Scientist: A tryptophan lies on a strand at this binding site, with histidines and a helix nearby. The target is a HicB-like antitoxin domain-containing protein from Burkholderiales, and the binder is an antibody Fv.

Target: MDIPIVIFKDEGSVYGVSVPDIQGVHSWGDTVEDALKNVKEAITCHIETLVELGEPVEIGQSKIGDLQADPQYVGGIWALVMIDLDQRDSNP

Starting design: VH: QVQLVQSGAEVKKPGSSVKVSCKASGYSFDDRIISWVRQAPGQGLEWMGRIDTDDGDTNYAQKFQGRVTITADKSTSTAYMELSSLRSEDTAVYYCARQASNPTRDVLIDYWGQGTTVTVSS VL: QSVLTQPPSASGTPGQRVTISCSGSSSNIRFTQVNWYQQLPGTAPKLLIYDDVNRLRGVPDRFSGSKSGTSASLAISGLQSEDEADYYCAAFDYSLNAGVFGGGIKLTVL

Colleague: All structures and outcomes here are computed, so experiments might show something different. Numbering is sequential along each chain. Binder residues carry VH or VL; the others are the target's.

Scientist: What about valine in place of VH Thr104, tyrosine in place of VL Asn54 and asparagine in place of VL Leu56? The threonine has no lasting contact, VL Asn54 grazes His46 and Leu50, and VL Leu56 rests on Leu53.

Colleague: Predicted affinity is higher, making this the running best. In CDR-L2, VL Tyr54 hydrogen-bonds to Gln23's backbone and lies against Gln23, His46, Leu50 and Glu55, probably filling space that asparagine leaves open. The valine finds no steady partner, and VL Asn56 only brushes Leu53.

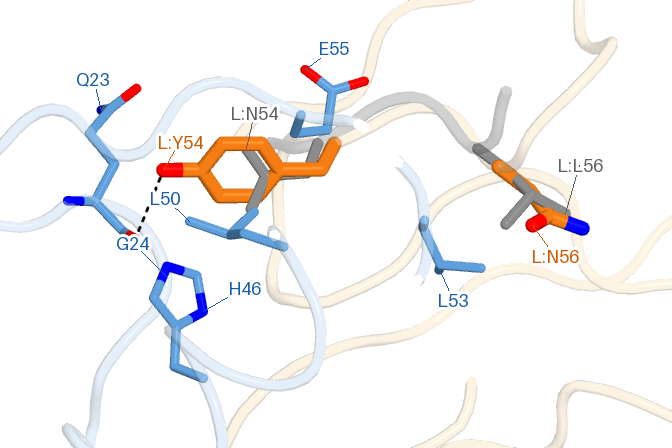
Tyrosine in place of VL Asn54 and asparagine in place of VL Leu56 (old gray, new orange), with target Gln23, His46, Leu50 and Leu53 in blue. Throughout, dashed lines are the polar contacts of just the one model drawn; the discussion ignores those that don't recur across predictions.

Scientist: And tyrosine in place of VL Asp52, which sits against Gly24 and hydrogen-bonds to His26?

Colleague: Predicted binding is greatly reduced. Tyrosine keeps the Gly24 contact but loses the hydrogen bond, suggesting that His26 favors a compact acceptor.

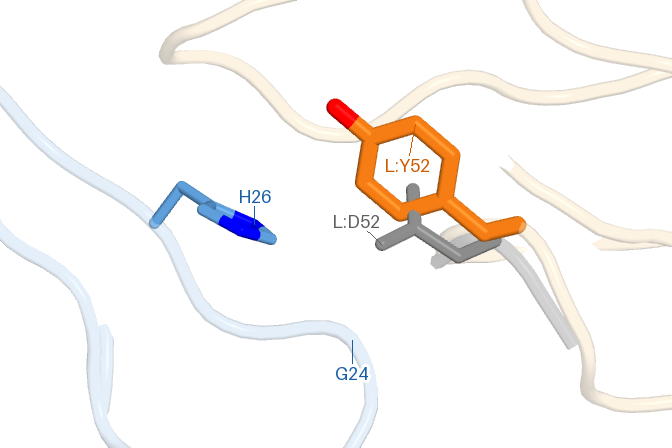
Tyrosine in place of VL Asp52, with target Gly24 and His26.

Scientist: In CDR-L1, take lysine in place of VL Ser26, and leucine in place of both VL Phe31 and VL Gln33. The serine grazes Asp10. The phenylalanine meets Phe8 and Gly16 and pairs backbones with Ser27, while the glutamine hydrogen-bonds to the Gly24 and His26 backbones.

Colleague: That is a far poorer predicted binder, with no reliable placement on the target. Leucine offers neither an aromatic ring nor an amide, which may matter, but the edits are not separated.

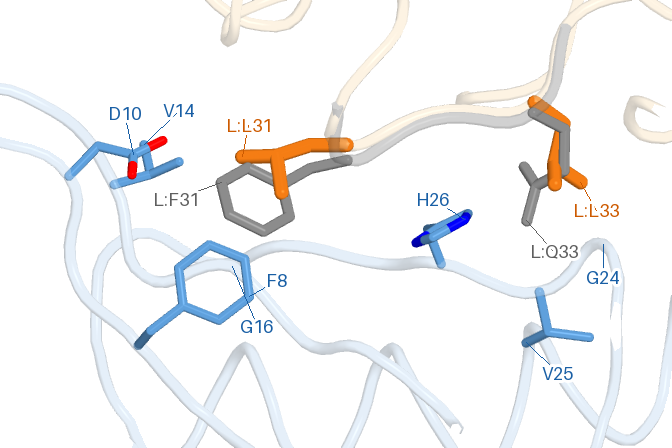
Leucine in place of VL Phe31 and VL Gln33, with target Phe8, Gly16, Gly24 and His26.

Scientist: What does asparagine in place of VL Tyr54 do alone? That ring spans Gln23, His46, Leu50 and Glu55.

Colleague: Predicted affinity is lower. Asparagine only skims His46 and Leu50, without the Gln23 hydrogen bond. This isolates a contribution from the tyrosine, which apparently bridges the target's loop and helix.

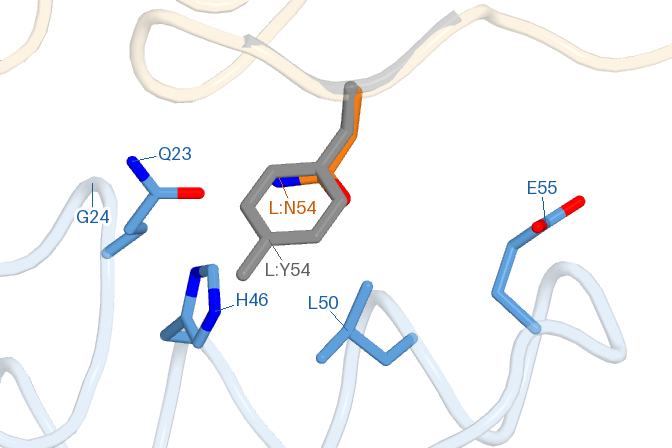
Asparagine in place of VL Tyr54, with target Gln23, His46, Leu50 and Glu55.

Scientist: Consider phenylalanine in place of VH Leu108, lysine in place of VL Thr32 and serine in place of VL Arg55. The old contacts are light: leucine with Thr49, threonine with His26 and Trp28, arginine with Glu55.

Colleague: The combination is predicted to diminish binding sharply. Lysine lies against Trp28, and the other two positions stay marginal. Elsewhere, VH Arg98 loses its salt bridge to Glu52 and VH Pro103 its hold on Cys45, so CDR-H3 may shift.

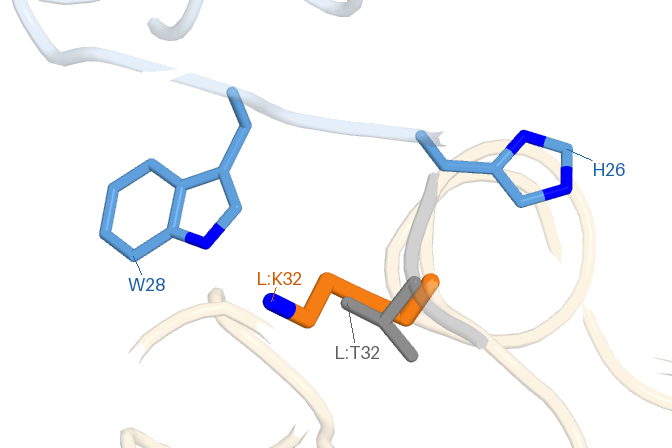
Lysine in place of VL Thr32, with target His26 and Trp28.

Scientist: How about valine in place of VH Ala100, proline in place of VH Ser101 and asparagine in place of the bridging VL Tyr54? The alanine brushes Glu52, and the serine Cys45 and Thr49.

Colleague: Predicted binding is reduced. Valine and proline make only glancing contacts, asparagine rests on Leu50 alone, and VH Arg105 comes off Trp28. Losing the tyrosine could account for the decline.

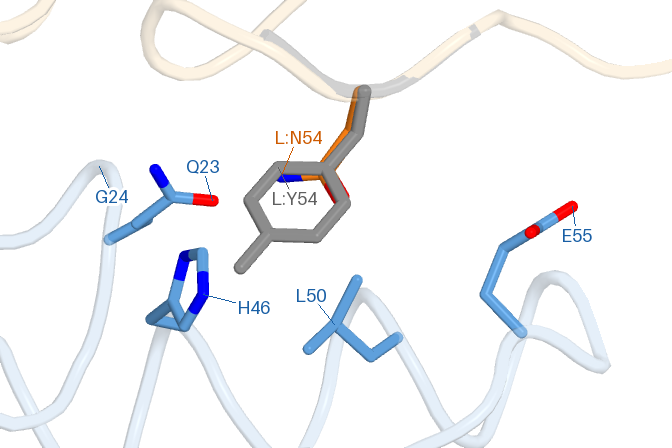
Asparagine in place of VL Tyr54, with target Gln23, His46 and Leu50.

Scientist: Suppose those same edits at VH Ser101 and VL Tyr54 come instead with tyrosine in place of VH Arg32, a CDR-H1 residue salt-bridged to Glu52.

Colleague: Predicted affinity is much lower. Neither the new tyrosine nor the proline holds a contact, and VH Arg98 also releases Glu52. Leaving that carboxylate without its positive partners plausibly adds to the cost of losing VL Tyr54.

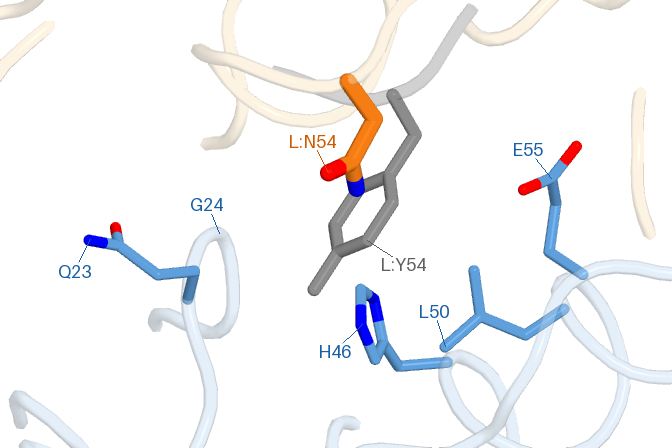
Asparagine in place of VL Tyr54, beside target Gln23, His46 and Leu50.

Scientist: What of tyrosine in place of VL Thr32, near His26 and Trp28, with asparagine in place of both VL Asp51 and VL Tyr54? The aspartate touches Gly24 and hydrogen-bonds to His46, which VL Tyr54 also meets.

Colleague: Predicted binding falls steeply, and no dependable arrangement emerges. Disturbing both partners of His46 might be responsible, as might crowding near Trp28.

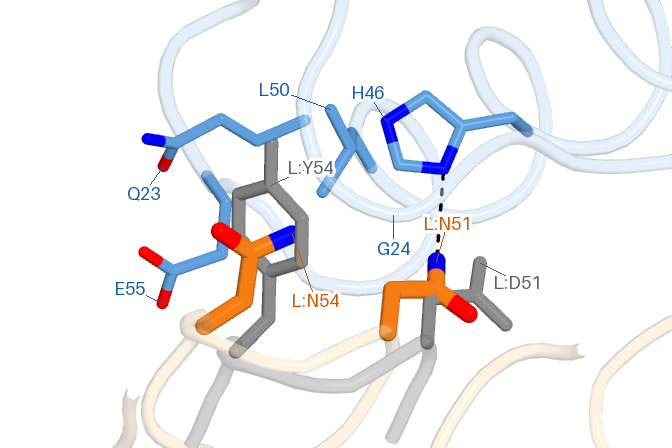
Asparagine in place of VL Asp51 and VL Tyr54, with target Gln23, Gly24 and His46.

Scientist: Now threonine in place of VH Ser101, asparagine in place of VL Asp52 and arginine in place of VL Asn56? The serine grazes Cys45 and Thr49, the aspartate bonds to His26, and VL Asn56 brushes Leu53.

Colleague: This design is a much poorer predicted binder, too uncertainly positioned to read its contacts. The aspartate's charge may matter, though either companion edit could contribute.

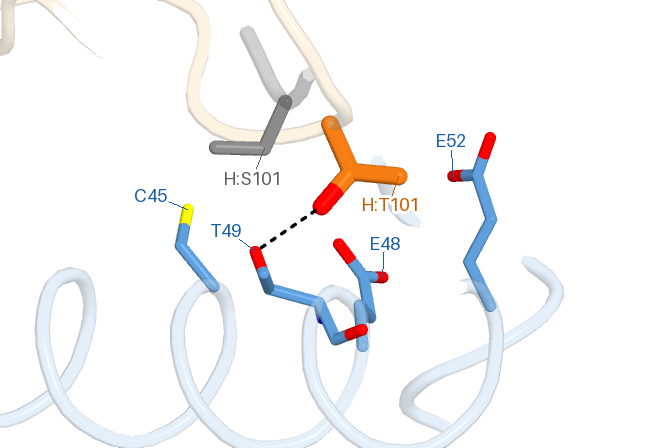
Threonine in place of VH Ser101, with target Cys45, Glu48, Thr49 and Glu52.

Scientist: And serine in place of VH Pro103, which rests against Cys45 from CDR-H3?

Colleague: Predicted binding is improved, and this becomes the running best. Serine only grazes Cys45, while VL Gln33 and VL Lys67 lose some contact around Gly24 and His26. The contacts don't explain the gain; perhaps the loop benefits from a freer backbone.

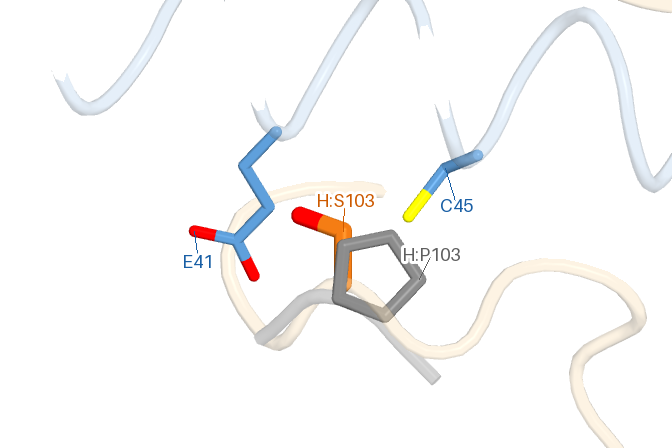
Serine in place of VH Pro103, with target Glu41 and Cys45.

Scientist: Take proline in place of both VH Thr53 and VH Ala100, with asparagine in place of VL Tyr54. The threonine has no steady contact, the alanine skims Thr49, and the tyrosine covers Gln23, His46 and Leu50.

Colleague: Predicted affinity is lower. VH Pro100 settles against Thr49 and Glu52, but asparagine scarcely reaches His46, and VL Phe31 leaves Phe8. The added helix contact apparently cannot compensate.

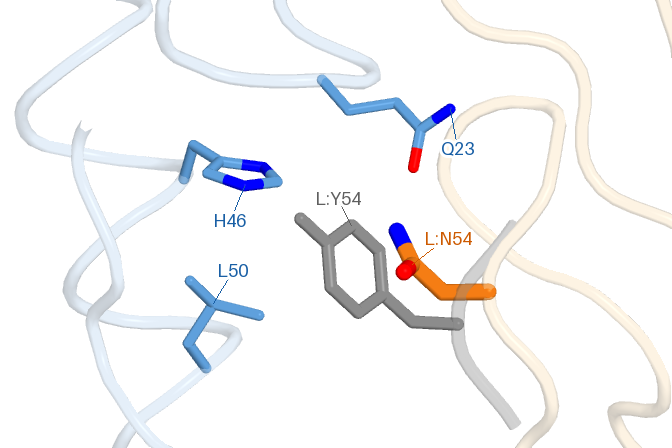
Asparagine in place of VL Tyr54, near target Gln23, His46 and Leu50.

Scientist: What about leucine in place of VL Tyr54, on that same patch?

Colleague: It is predicted to diminish binding greatly. Leucine just brushes His46 and Leu50, and the Gln23 hydrogen bond goes, as do those from VL Phe31 to Ser27 and VL Arg57 to Glu52. Hydrophobicity alone seems insufficient without tyrosine's reach and hydroxyl.

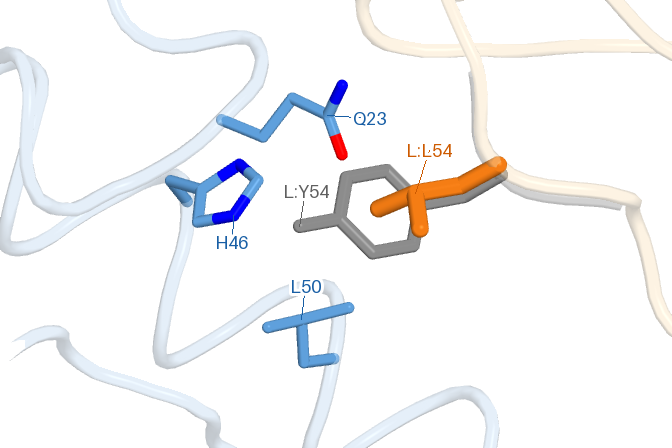
Leucine in place of VL Tyr54, with target Gln23, His46 and Leu50.

Scientist: Consider glutamate in place of VH Leu108, which grazes Thr49, and arginine in place of both VL Thr32 and VL Phe92, which lie against Trp28.

Colleague: Predicted affinity is far lower, and the binder's position is unresolved. Long charged side chains may fit poorly around the indole, though the glutamate could also be costly.

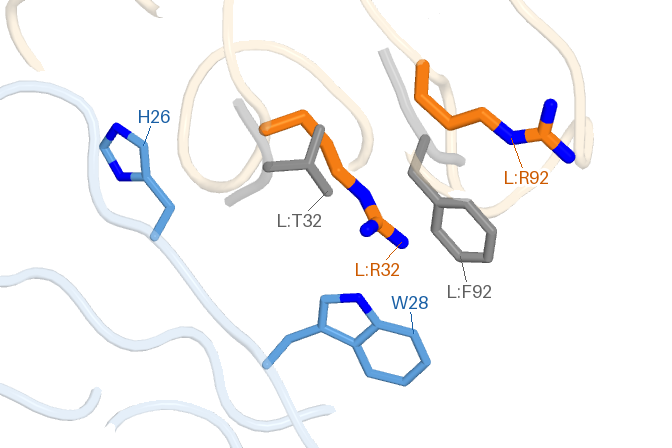
Arginine in place of VL Thr32 and VL Phe92, with target His26 and Trp28.

Scientist: How about leucine in place of VH Thr53, alanine in place of VH Ser103 and valine in place of VH Leu108? The first has no stable contact, and the others skim Cys45 and Thr49, respectively.

Colleague: That makes a poorer predicted binder. Alanine sits more closely on Cys45, the other two change little, and VL Phe31 loses Phe8. These contacts single out no cause.

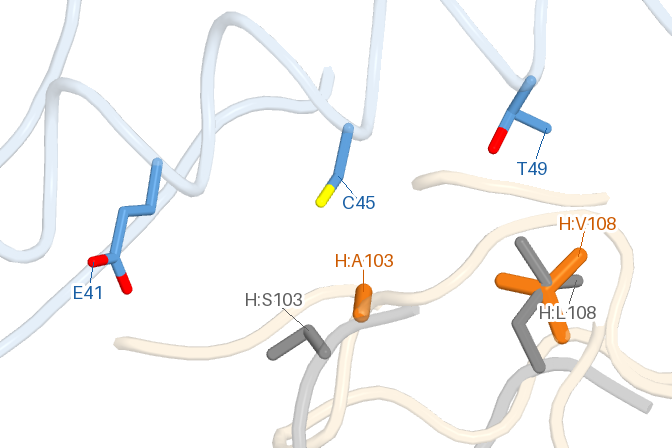
Alanine in place of VH Ser103 and valine in place of VH Leu108, with target Cys45 and Thr49.

Scientist: And proline in place of VH Ser103, tyrosine in place of VH Asp110 and asparagine in place of VL Tyr54? The serine brushes Cys45, the aspartate sits near the like-charged Glu52, and the old tyrosine bridges loop and helix.

Colleague: Predicted binding is strongly reduced. VH Tyr110 meets Leu53, but asparagine hardly reaches Gln23, and VH Arg105 loses Asn38 and its hydrogen bond to Trp28's backbone. Such losses seem to outweigh any relief of repulsion.

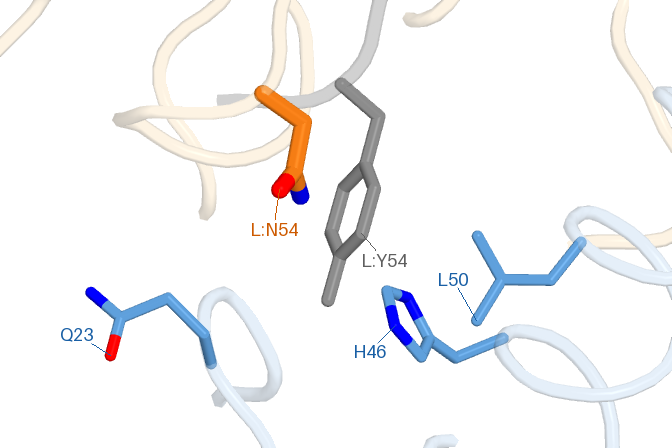
Asparagine in place of VL Tyr54, alongside target Gln23, His46 and Leu50.

Scientist: Take glutamine in place of both VH Arg32 and VL Tyr50, plus glutamate in place of VL Asp52. The arginine pairs with Glu52, the framework tyrosine covers Thr49, Leu50 and Leu53, and the aspartate meets Gly24 and His26.

Colleague: Predicted affinity drops a long way. Glutamate keeps the His26 hydrogen bond but leaves Gly24, VL Gln50 retains only Leu53, and the target's Glu52 loses its salt bridges. A looser grip on the helix is a likely contributor.

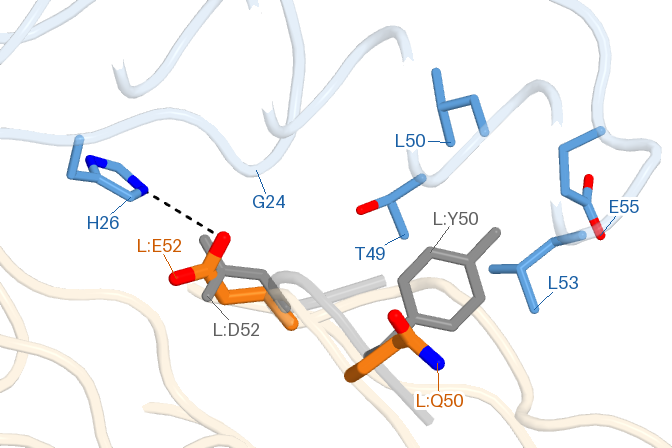
Glutamine in place of VL Tyr50 and glutamate in place of VL Asp52, with target Gly24, His26, Thr49, Leu50 and Leu53.

Scientist: What about serine in place of both VH Ala100 and VH Asn102, with histidine in place of VH Arg105? The alanine grazes Thr49 and the asparagine has no regular partner. The arginine lies along Trp28 and Asn38, hydrogen-bonding to the tryptophan's backbone.

Colleague: Together they are predicted to diminish binding. VH Ser100 gains a hydrogen bond to Thr49 and VH Ser102 brushes Glu41. Histidine still touches Trp28 but seems too short to keep the backbone bond or reach Asn38.

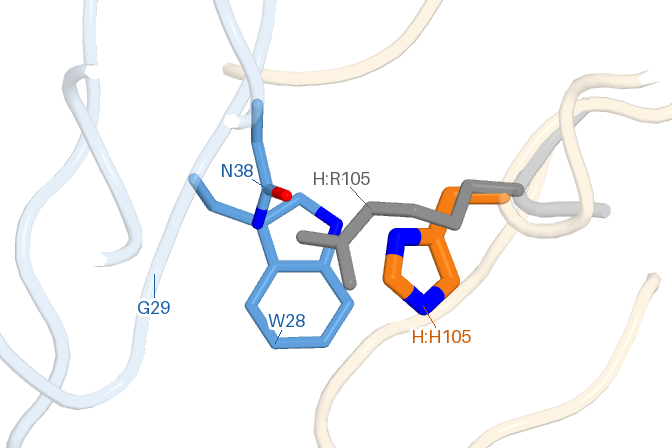
Histidine in place of VH Arg105, with target Trp28, Gly29 and Asn38.

Scientist: And lysine in place of VH Arg105 alone, beside Trp28 and Asn38?

Colleague: Predicted affinity is lower. Lysine also stays against Trp28 while losing the backbone bond and Asn38. Since the charge is preserved, arginine's flat, hydrogen-bonding guanidinium probably makes the difference.

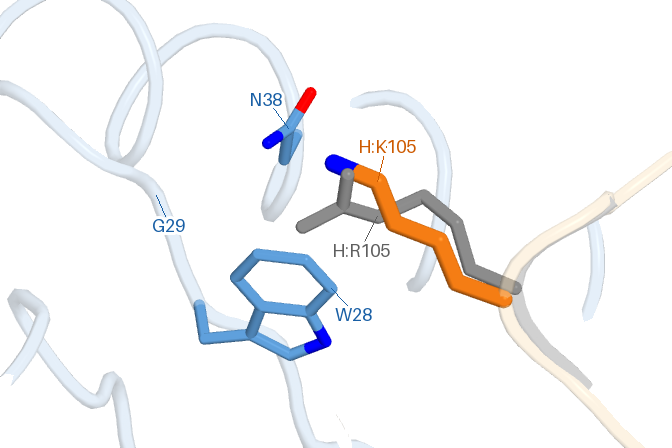
Lysine in place of VH Arg105, with target Trp28, Gly29 and Asn38.

Scientist: Which design is best overall?

Colleague: The one carrying VH Ser103, VH Val104, VL Tyr54 and VL Asn56, a far better predicted binder than the start.

Final design: VH: QVQLVQSGAEVKKPGSSVKVSCKASGYSFDDRIISWVRQAPGQGLEWMGRIDTDDGDTNYAQKFQGRVTITADKSTSTAYMELSSLRSEDTAVYYCARQASNSVRDVLIDYWGQGTTVTVSS VL: QSVLTQPPSASGTPGQRVTISCSGSSSNIRFTQVNWYQQLPGTAPKLLIYDDVYRNRGVPDRFSGSKSGTSASLAISGLQSEDEADYYCAAFDYSLNAGVFGGGIKLTVL

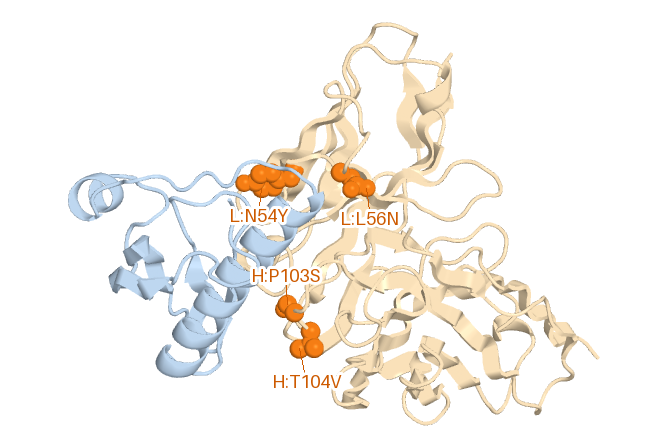
The final complex, with the target pale blue, the binder pale orange and side chains that differ from the start as orange spheres.

Scientist: So what does this target want from a binder?

Colleague: Single edits give the clearest guidance. The predictions favor VL Tyr54 reaching from Gln23's backbone to His46 and Leu50, a compact VL Asp52 bonding to His26, and VH Arg105 along Trp28 and Asn38. They also prefer serine to proline at VH position 103.

Combined edits support the rest less directly. The predictions favor aromatic rings at VL Phe31, VL Phe92 and VL Tyr50, against Phe8, Trp28 and the helix, respectively. They also favor hydrogen bonds from VL Gln33 to His26's backbone and from VL Asp51 to His46, with VH Arg32 and VH Arg98 pairing with Glu52. They argue against shortening VL Tyr54, adding charged VL residues around Trp28, or treating lysine as interchangeable with arginine.